A nanobody against an Ignavibacteriales nucleotidyltransferase

The target was a nucleotidyltransferase from Ignavibacteriales, and the site was a largely helical patch of its surface. All structures and binding outcomes described here came from computation rather than experiment.

Target sequence: MKKELEYSIKKFEAACLRLTEGVNSVKDDLDKDGVIQRFEFTFELLWKTVKLYLEERGILCKSPKDCLQQAFKYGMISDEQVYLNMLNDRNRTSHLYDQSTSEEIYTNIKSNYVEAISYLLVKIKTD

Starting nanobody: QVQLVESGGGSVQAGGSLRLSCAASGNPKNILIMGWFRQGPGKEREGVASIRIFSGLTYYTDSVKGRFTISQDNAKNTIYLQMNSLKPEDTAMYFCAGTSSFRSRNLDPEDYDYWGRGTQVTVSS

Co-folded model of the target and the binder:
């Protein structure tokens, strides 16, 4: 494992811990907005870490979507759709002026995405 | 084929404690969520607590919050339910359950694919 990938994994892991801590600590709508911000940052690290991981294995990808699709094809992830939904919700966060959309994204993060992110982190760390 | 085996049930006086264990075997690596469910006499099966195996996030039904704690030992593929301050209302058959789906509603029994045979918990007044 090259030092660039190792550093990216450490940053990704730290972001995952902060995101999980945020979900466990939510008490109000302001806390939910904080969780969404942590999700945005964590997702950026997720796909960039996947990109580096695949590059060391001779697989090039250039966008978040492409990298997630290559990760599925390579066998890093077993449920491609949950990660593509995650990308879709990440993209929706740039237009969060609607409370119902904010609540929907928070619910998806809590119910599905934290576990999917944590699963992928473990897969990357353990080969 | 995944198998779930519960243990630790028994009889206890109100206010007492019990610790349930559920060991998973038969290639459990794809289990993403495990949980505890219970069914009292003449009642429907209800969710008690669940844990996300990879993230560690936990969920509890309101009637057990502050009294019950779900935890895991991933090296042993085992989850636990520490039950404190037990009440007669907690008397039930307790089931361990698991699923390999990211799309769980946490405490909905319809979302779980694997079930143990159950262990009886009886709380006398």
């Amino acid at each position: 494992m090259k030092k660039e990938l190792e550093y990216s994994i450490k940053k990704f892991e730290a972001a995952c811990l902060r995101l999980t801590e945020g979900v466990n600590s939510v008490k109000d709508d302001l806390d939910k907005d904080g969780v969404i911000q942590r999700f945005e940052f964590t997702f950026e690290l997720l796909w960039k870490t996947v990109k580096l991981y695949l590059e060391e294995r001779g697989i090039l990808c250039k966008s978040p979507k492409d990298c997630l699709q290559q990760a599925f094809k390579y066998g890093m992830i077993s449920d491609e759709q949950v990660y593509l939904n995650m990308l879709n919700d990440r993209n929706r966060t740039s237009h969060l002026y609607d409370q119902s959309t904010s609540e929907e994204i928070y619910t998806n993060i809590k119910s599905n995405y934290v576990e999917a992110i944590s699963y992928l982190l473990v897969k990357i760390k353990t080969d | 084929q995944v198998q779930l085996v519960e243990s630790g049930g028994g009889s206890v006086q109100a206010g007492g404690s019990l610790r349930l264990s559920c060991a998973a075997s038969g290639n459990p690596k794809n289990i993403l969520i495990m949980g505890w469910f219970r069914q009292g006499p003449g009642k429907e099966r209800e969710g008690v607590a669940s844990i996300r195996i990879f993230s560690g996030l936990t969920y509890y039904t309101d009637s057990v919050k502050g009294r019950f704690t779900i935890s895991q030992d991933n090296a042993k593929n085992t989850i636990y339910l520490q039950m404190n301050s037990l009440k007669p209302e907690d008397t039930a058959m307790y089931f361990c359950a698991g699923t390999s789906s990211f799309r769980s509603r946490n405490l909905d029994p319809e979302d779980y694919d694997y079930w143990g045979r159950g262990t009886q918990v009886t709380v006398s007044s």

Numbering runs sequentially along each chain, without an antibody scheme. All mutations were in the binder.

The first step combined L32V in CDR1 with F54I in CDR2. L32 lay against target Y119, and F54 against target E115, S118, Y119 and V122. The variant looked like a far better binder in the prediction and became the current lead. Both smaller side chains still reached Y119, the V122 contact was lost, and binder R103 gained packing against target V82. The loops may have settled differently, but neither mutation could be credited alone.

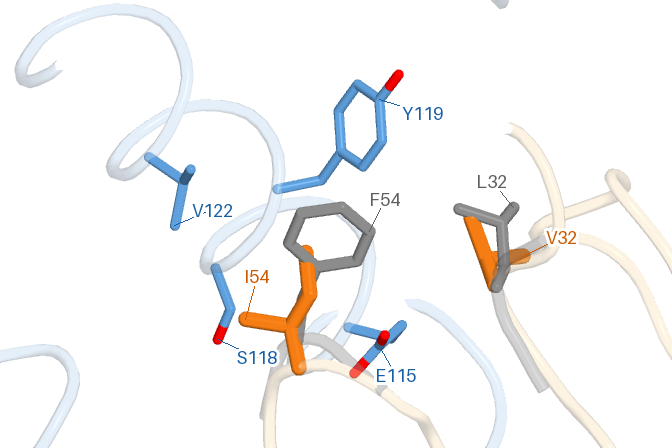
F54I and L32V near target E115, S118, Y119 and V122, with old side chains gray, new ones orange and target residues blue. Each close-up shows one of several predicted models, with close polar atoms joined by dashes; the description keeps to bonds found in a majority of the models.

Next came V32Y, I33V, Y59F and R103S. V32 touched target Y119, I33 and Y59 made little contact, and R103 in CDR3 formed a salt bridge with target D79. Predicted binding remained comparable, so the current lead stayed. The bridge disappeared, perhaps offset by F59 packing against target K110 and S111.

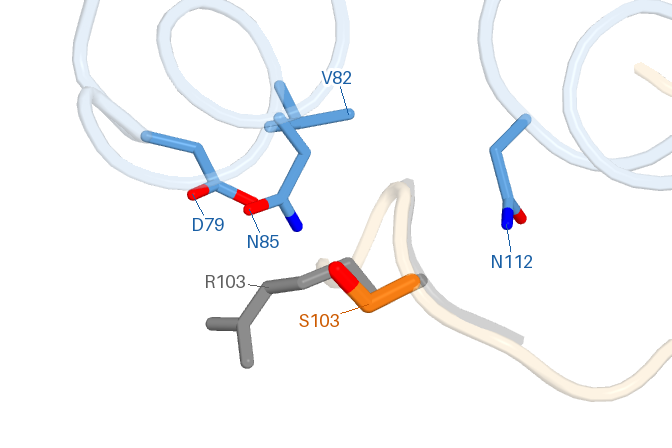
R103S near target D79, V82, N85 and N112.

The third step introduced V32A, I33E, I54V and F102W. The main residues replaced were F102, lying across target V82, E115, A116 and Y119, and I54, whose backbone hydrogen-bonded to E115. The result was predicted to be far inferior to the current lead. W102 touched only E115, and binder positions 53 to 55 lost their backbone bonds to it, suggesting a displaced interface.

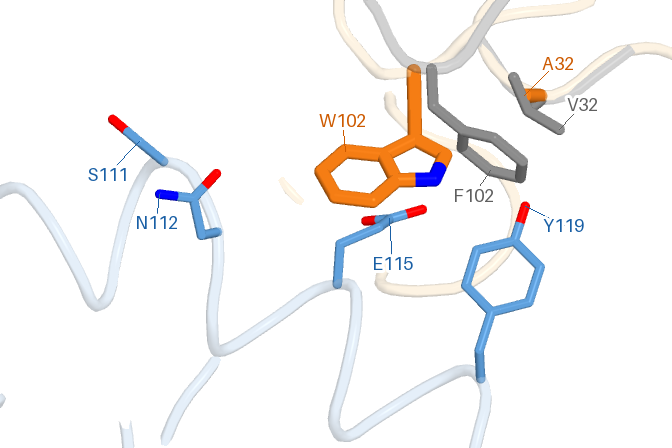
F102W and V32A near target S111, N112, E115 and Y119, with the old binder laid onto the new pose.

R103H and N106H replaced the partner of target D79 and an asparagine without steady contacts. The model gave reason to expect much weaker binding. No reliable pose emerged, although histidine, shorter and mostly neutral, would plausibly sustain the salt bridge poorly.

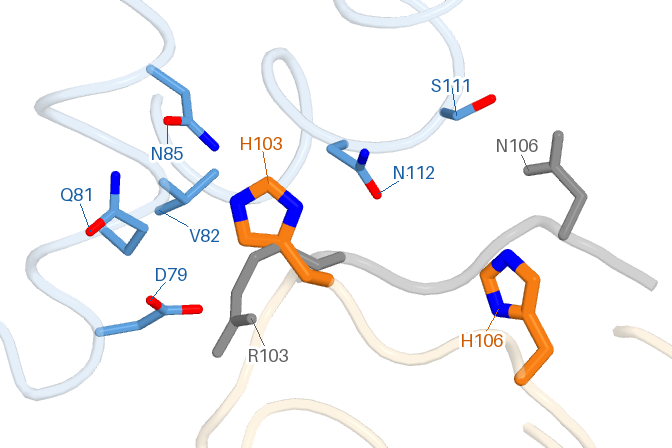
R103H and N106H near target D79, V82, S111 and N112.

The fifth step made K29G, R52G, I54F and E110G. R52 bonded to the backbone of target S111, I54 touched target E115, S118 and Y119, and the other two lacked steady contacts. Modelled binding improved, and this variant became the current lead. F54 regained target V122, binder S55 packed against target V114 and E115, and binder Y59 bonded to the backbone of target K110. Removing the arginine may have let CDR2 sit closer.

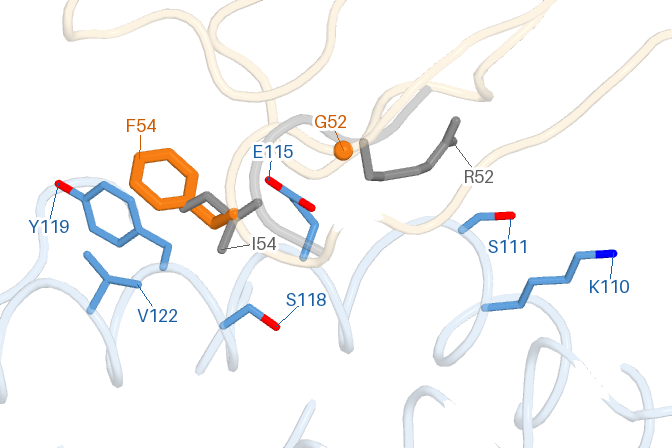
I54F and R52G near target S111, E115, Y119 and V122.

F102Y and N106K followed. F102 contacted target D79, V82, E115, A116 and Y119, while N106 grazed target S111. The computed variant looked like a far worse binder. K106 bonded to the S111 backbone, but Y102 lost V82 and a backbone bond to target N112. The added hydroxyl may have suited this partly nonpolar surface poorly.

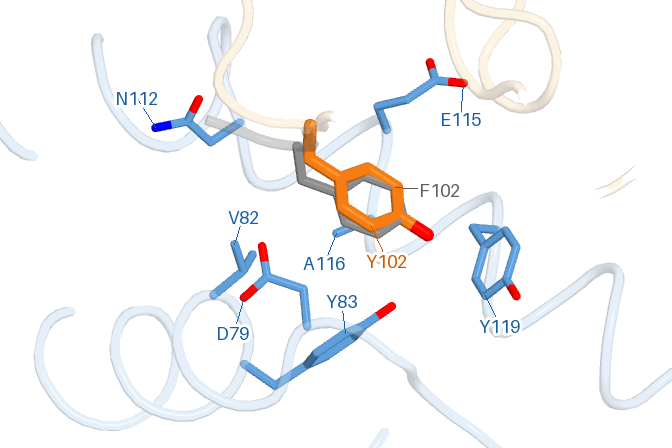
F102Y near target D79, V82, N112, A116 and Y119.

The seventh step joined F54Y and S55G with F102Y. Both phenylalanines touched target E115 and Y119, and S55 bonded to E115 through side chain and backbone. Predicted binding deteriorated sharply. Y54 lost E115, Y102 lost Y119, and G55 kept only its backbone bond. A looser hold on E115 probably contributed.

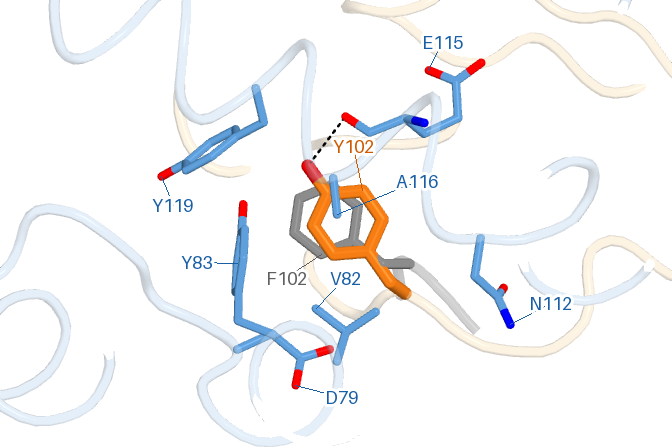
F102Y near target V82, E115, A116 and Y119.

F54L, S55Q and R105K altered the same CDR2 pair on target E115, along with an arginine lacking steady contacts. By prediction, they made the binder far inferior to the current lead. It could not be placed reliably, leaving the cause unresolved.

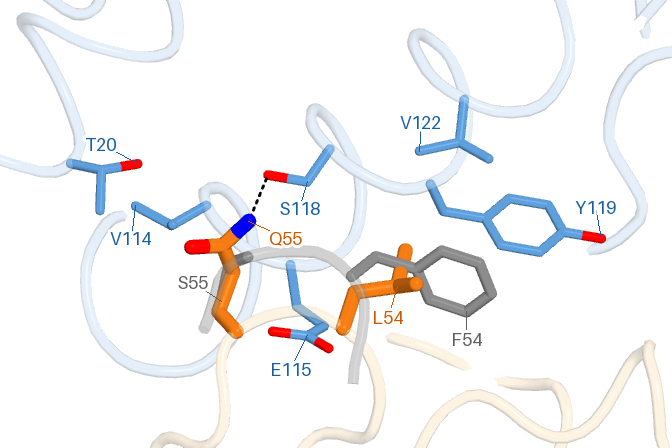
S55Q and F54L near target V114, E115, Y119 and V122.

The ninth step paired I31V with N106K. I31 had no stable partner, and N106 brushed target S111. Binding was expected to be neither stronger nor weaker, and the current lead was kept. K106 again bonded to the S111 backbone, possibly balancing contacts lost elsewhere. This tolerance pointed toward F102Y as the likelier liability in the sixth step.

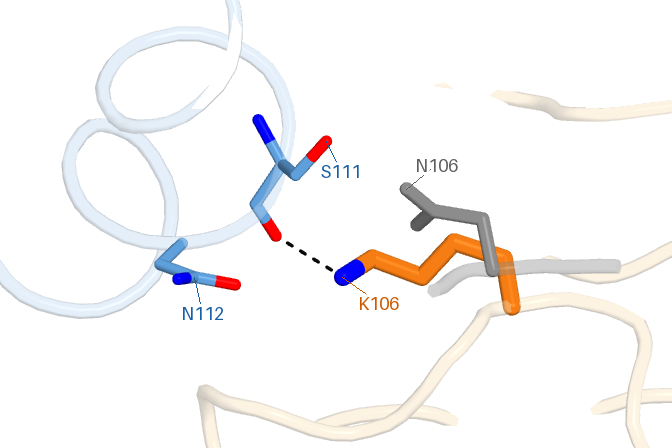
N106K near target S111 and N112.

V32H, L57V and F102R came next. V32 skimmed target E115 and Y119, L57 rested on target T20, V23 and V114, and F102 spanned target V82 and Y119. Modelled binding deteriorated. H32 bonded to E115 and R102 formed a salt bridge with target D79, but R102 lost V82 and Y119, and V57 lost T20. The new polar contacts apparently could not replace that packing.

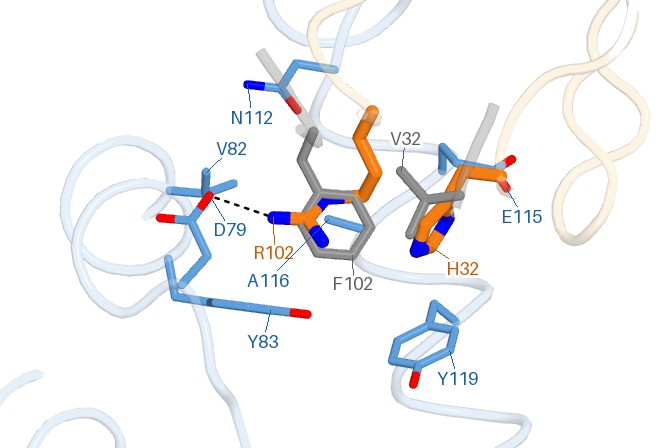
F102R and V32H near target D79, V82, E115 and Y119.

The eleventh step made G52N, F54M, S55H and F102D, all at positions that touched target E115, though G52 only faintly. The variant looked like a far worse binder in the model, with no dependable pose. An aspartate near target D79 and E115 might have been repelled, but its effect was not isolated.

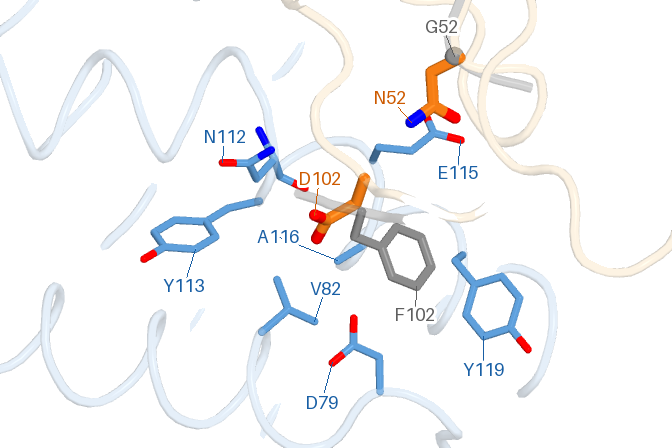
F102D and G52N near target D79, V82, E115 and Y119, with the variant laid onto the earlier pose.

I53K, Y59I and S104T followed. The backbones of I53 and S104 bonded to target E115 and N112 respectively, while Y59 packed against and bonded to target K110. Predicted binding improved, making this the current lead. Both backbone bonds survived, and I59 kept only the packing. Binder L57 traded target T20 for K110, and binder R103 gained target Q81. Repacking may have helped, as may the positive charge of K53 near E115.

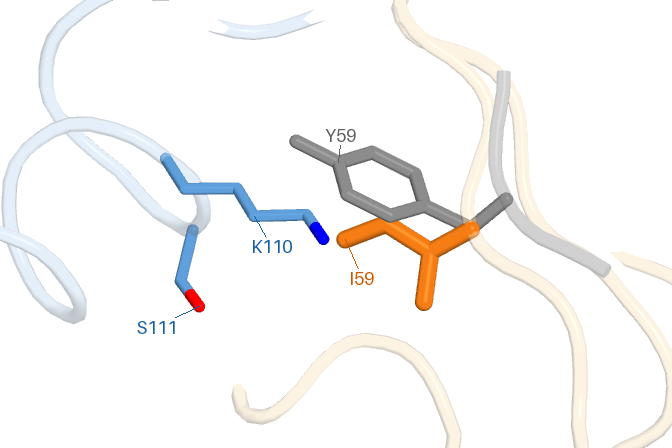
Y59I near target K110 and S111.

The thirteenth step combined F102Y and R103N, changing the ring against target Y119 and the arginine paired with target D79. The binder was computed to be far inferior to the current lead. Both contacts vanished, and N103 only grazed target N85 and N112, which probably left CDR3 poorly anchored.

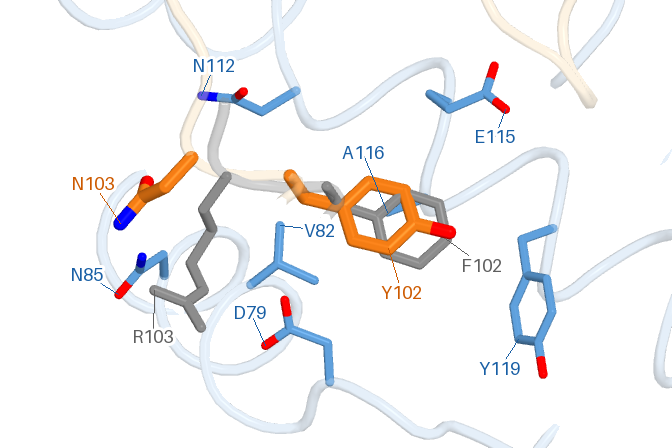
F102Y and R103N near target D79, V82, N112 and Y119.

I59Y, N106K and D108N were then tried. I59 leaned on target K110, N106 grazed target S111, and D108 had no steady partner. There was reason to expect weaker binding. Y59 and K106 bonded to the target backbone, yet binder L57 lost K110 and binder R103 lost target Q81. Reversing the earlier repacking may have outweighed the added bonds.

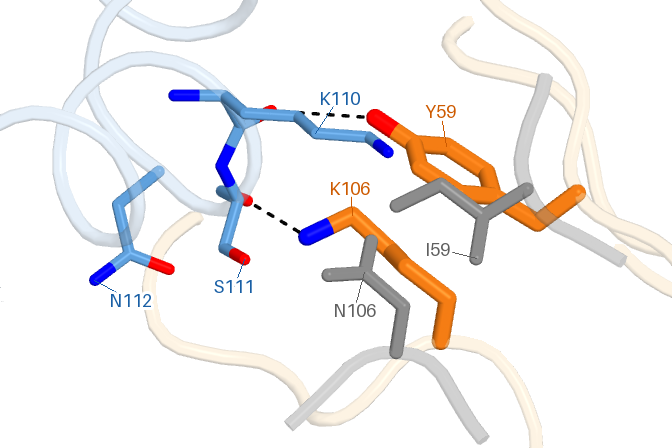
I59Y and N106K near target K110, S111 and N112.

The fifteenth step introduced S55Y, L57F, S101A and N106A. S55 bonded to target E115, L57 touched target V23, K110 and V114, and the others made marginal contact. Modelled binding deteriorated greatly. Y55 reached target N24 but lost the side-chain bond to E115, F57 left V23 and V114, and the salt bridge to target D79 broke. The larger rings plausibly shifted the binder.

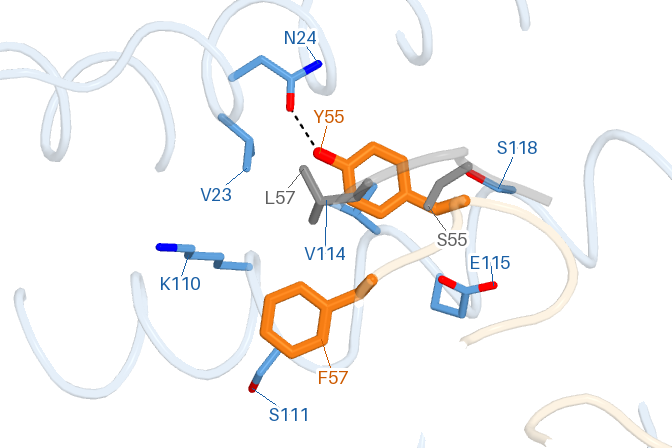
S55Y and L57F near target V23, N24, K110, V114 and E115.

S55D, L57W, F102M and R103L replaced residues whose target partners included E115, V23, Y119 and D79 respectively. The prediction showed a far worse binder without a trustworthy pose. Contacts therefore offered no explanation, though D55 could have repelled E115.

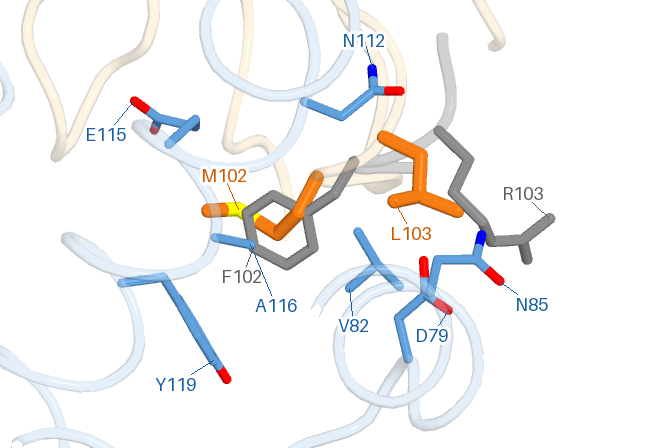
F102M and R103L near target D79, V82, E115 and Y119, with the variant laid onto the earlier pose.

The best design was that of the twelfth step, predicted to bind far better than the start and modelled with a confident interface. It carried K29G, L32V, R52G, I53K, Y59I, S104T and E110G, with phenylalanine restored at position 54.

Final nanobody: QVQLVESGGGSVQAGGSLRLSCAASGNPGNIVIMGWFRQGPGKEREGVASIGKFSGLTIYTDSVKGRFTISQDNAKNTIYLQMNSLKPEDTAMYFCAGTSSFRTRNLDPGDYDYWGRGTQVTVSS

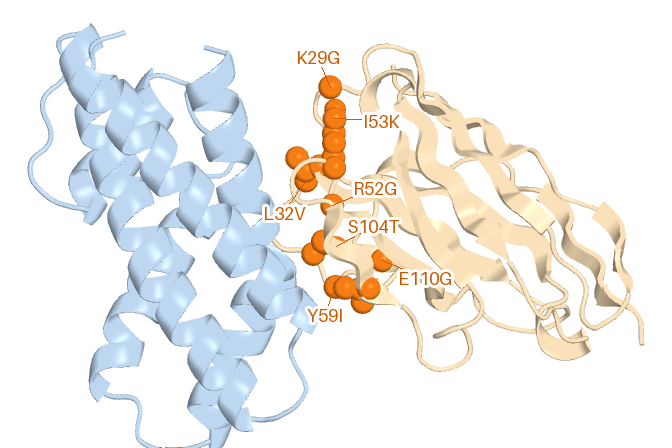
The final complex, with the target pale blue, the binder pale orange and side chains differing from the start as orange spheres.

Overall, the predictions favored a binder that held target E115 through the backbone of positions 53 to 55 and a small hydroxyl side chain at 55. Hydrophobic residues flanked these bonds: phenylalanine at 54 against target Y119 and V122, although isoleucine served in an earlier lead, leucine at 57 against target V23 and V114, and isoleucine at 59 against target K110. In CDR3, they favored phenylalanine at 102 across target V82, A116 and Y119, arginine at 103 beside target D79, and backbone bonds from 102 and 104 to target N112.

The changes to avoid were replacements of binder F102 or S55 and bulkier rings at 57. These always accompanied poorer predicted binding, though always alongside other mutations, and loss of R103 was tolerated in only one combination. Added hydrogen bonds tended to bring no predicted gain when existing packing was lost.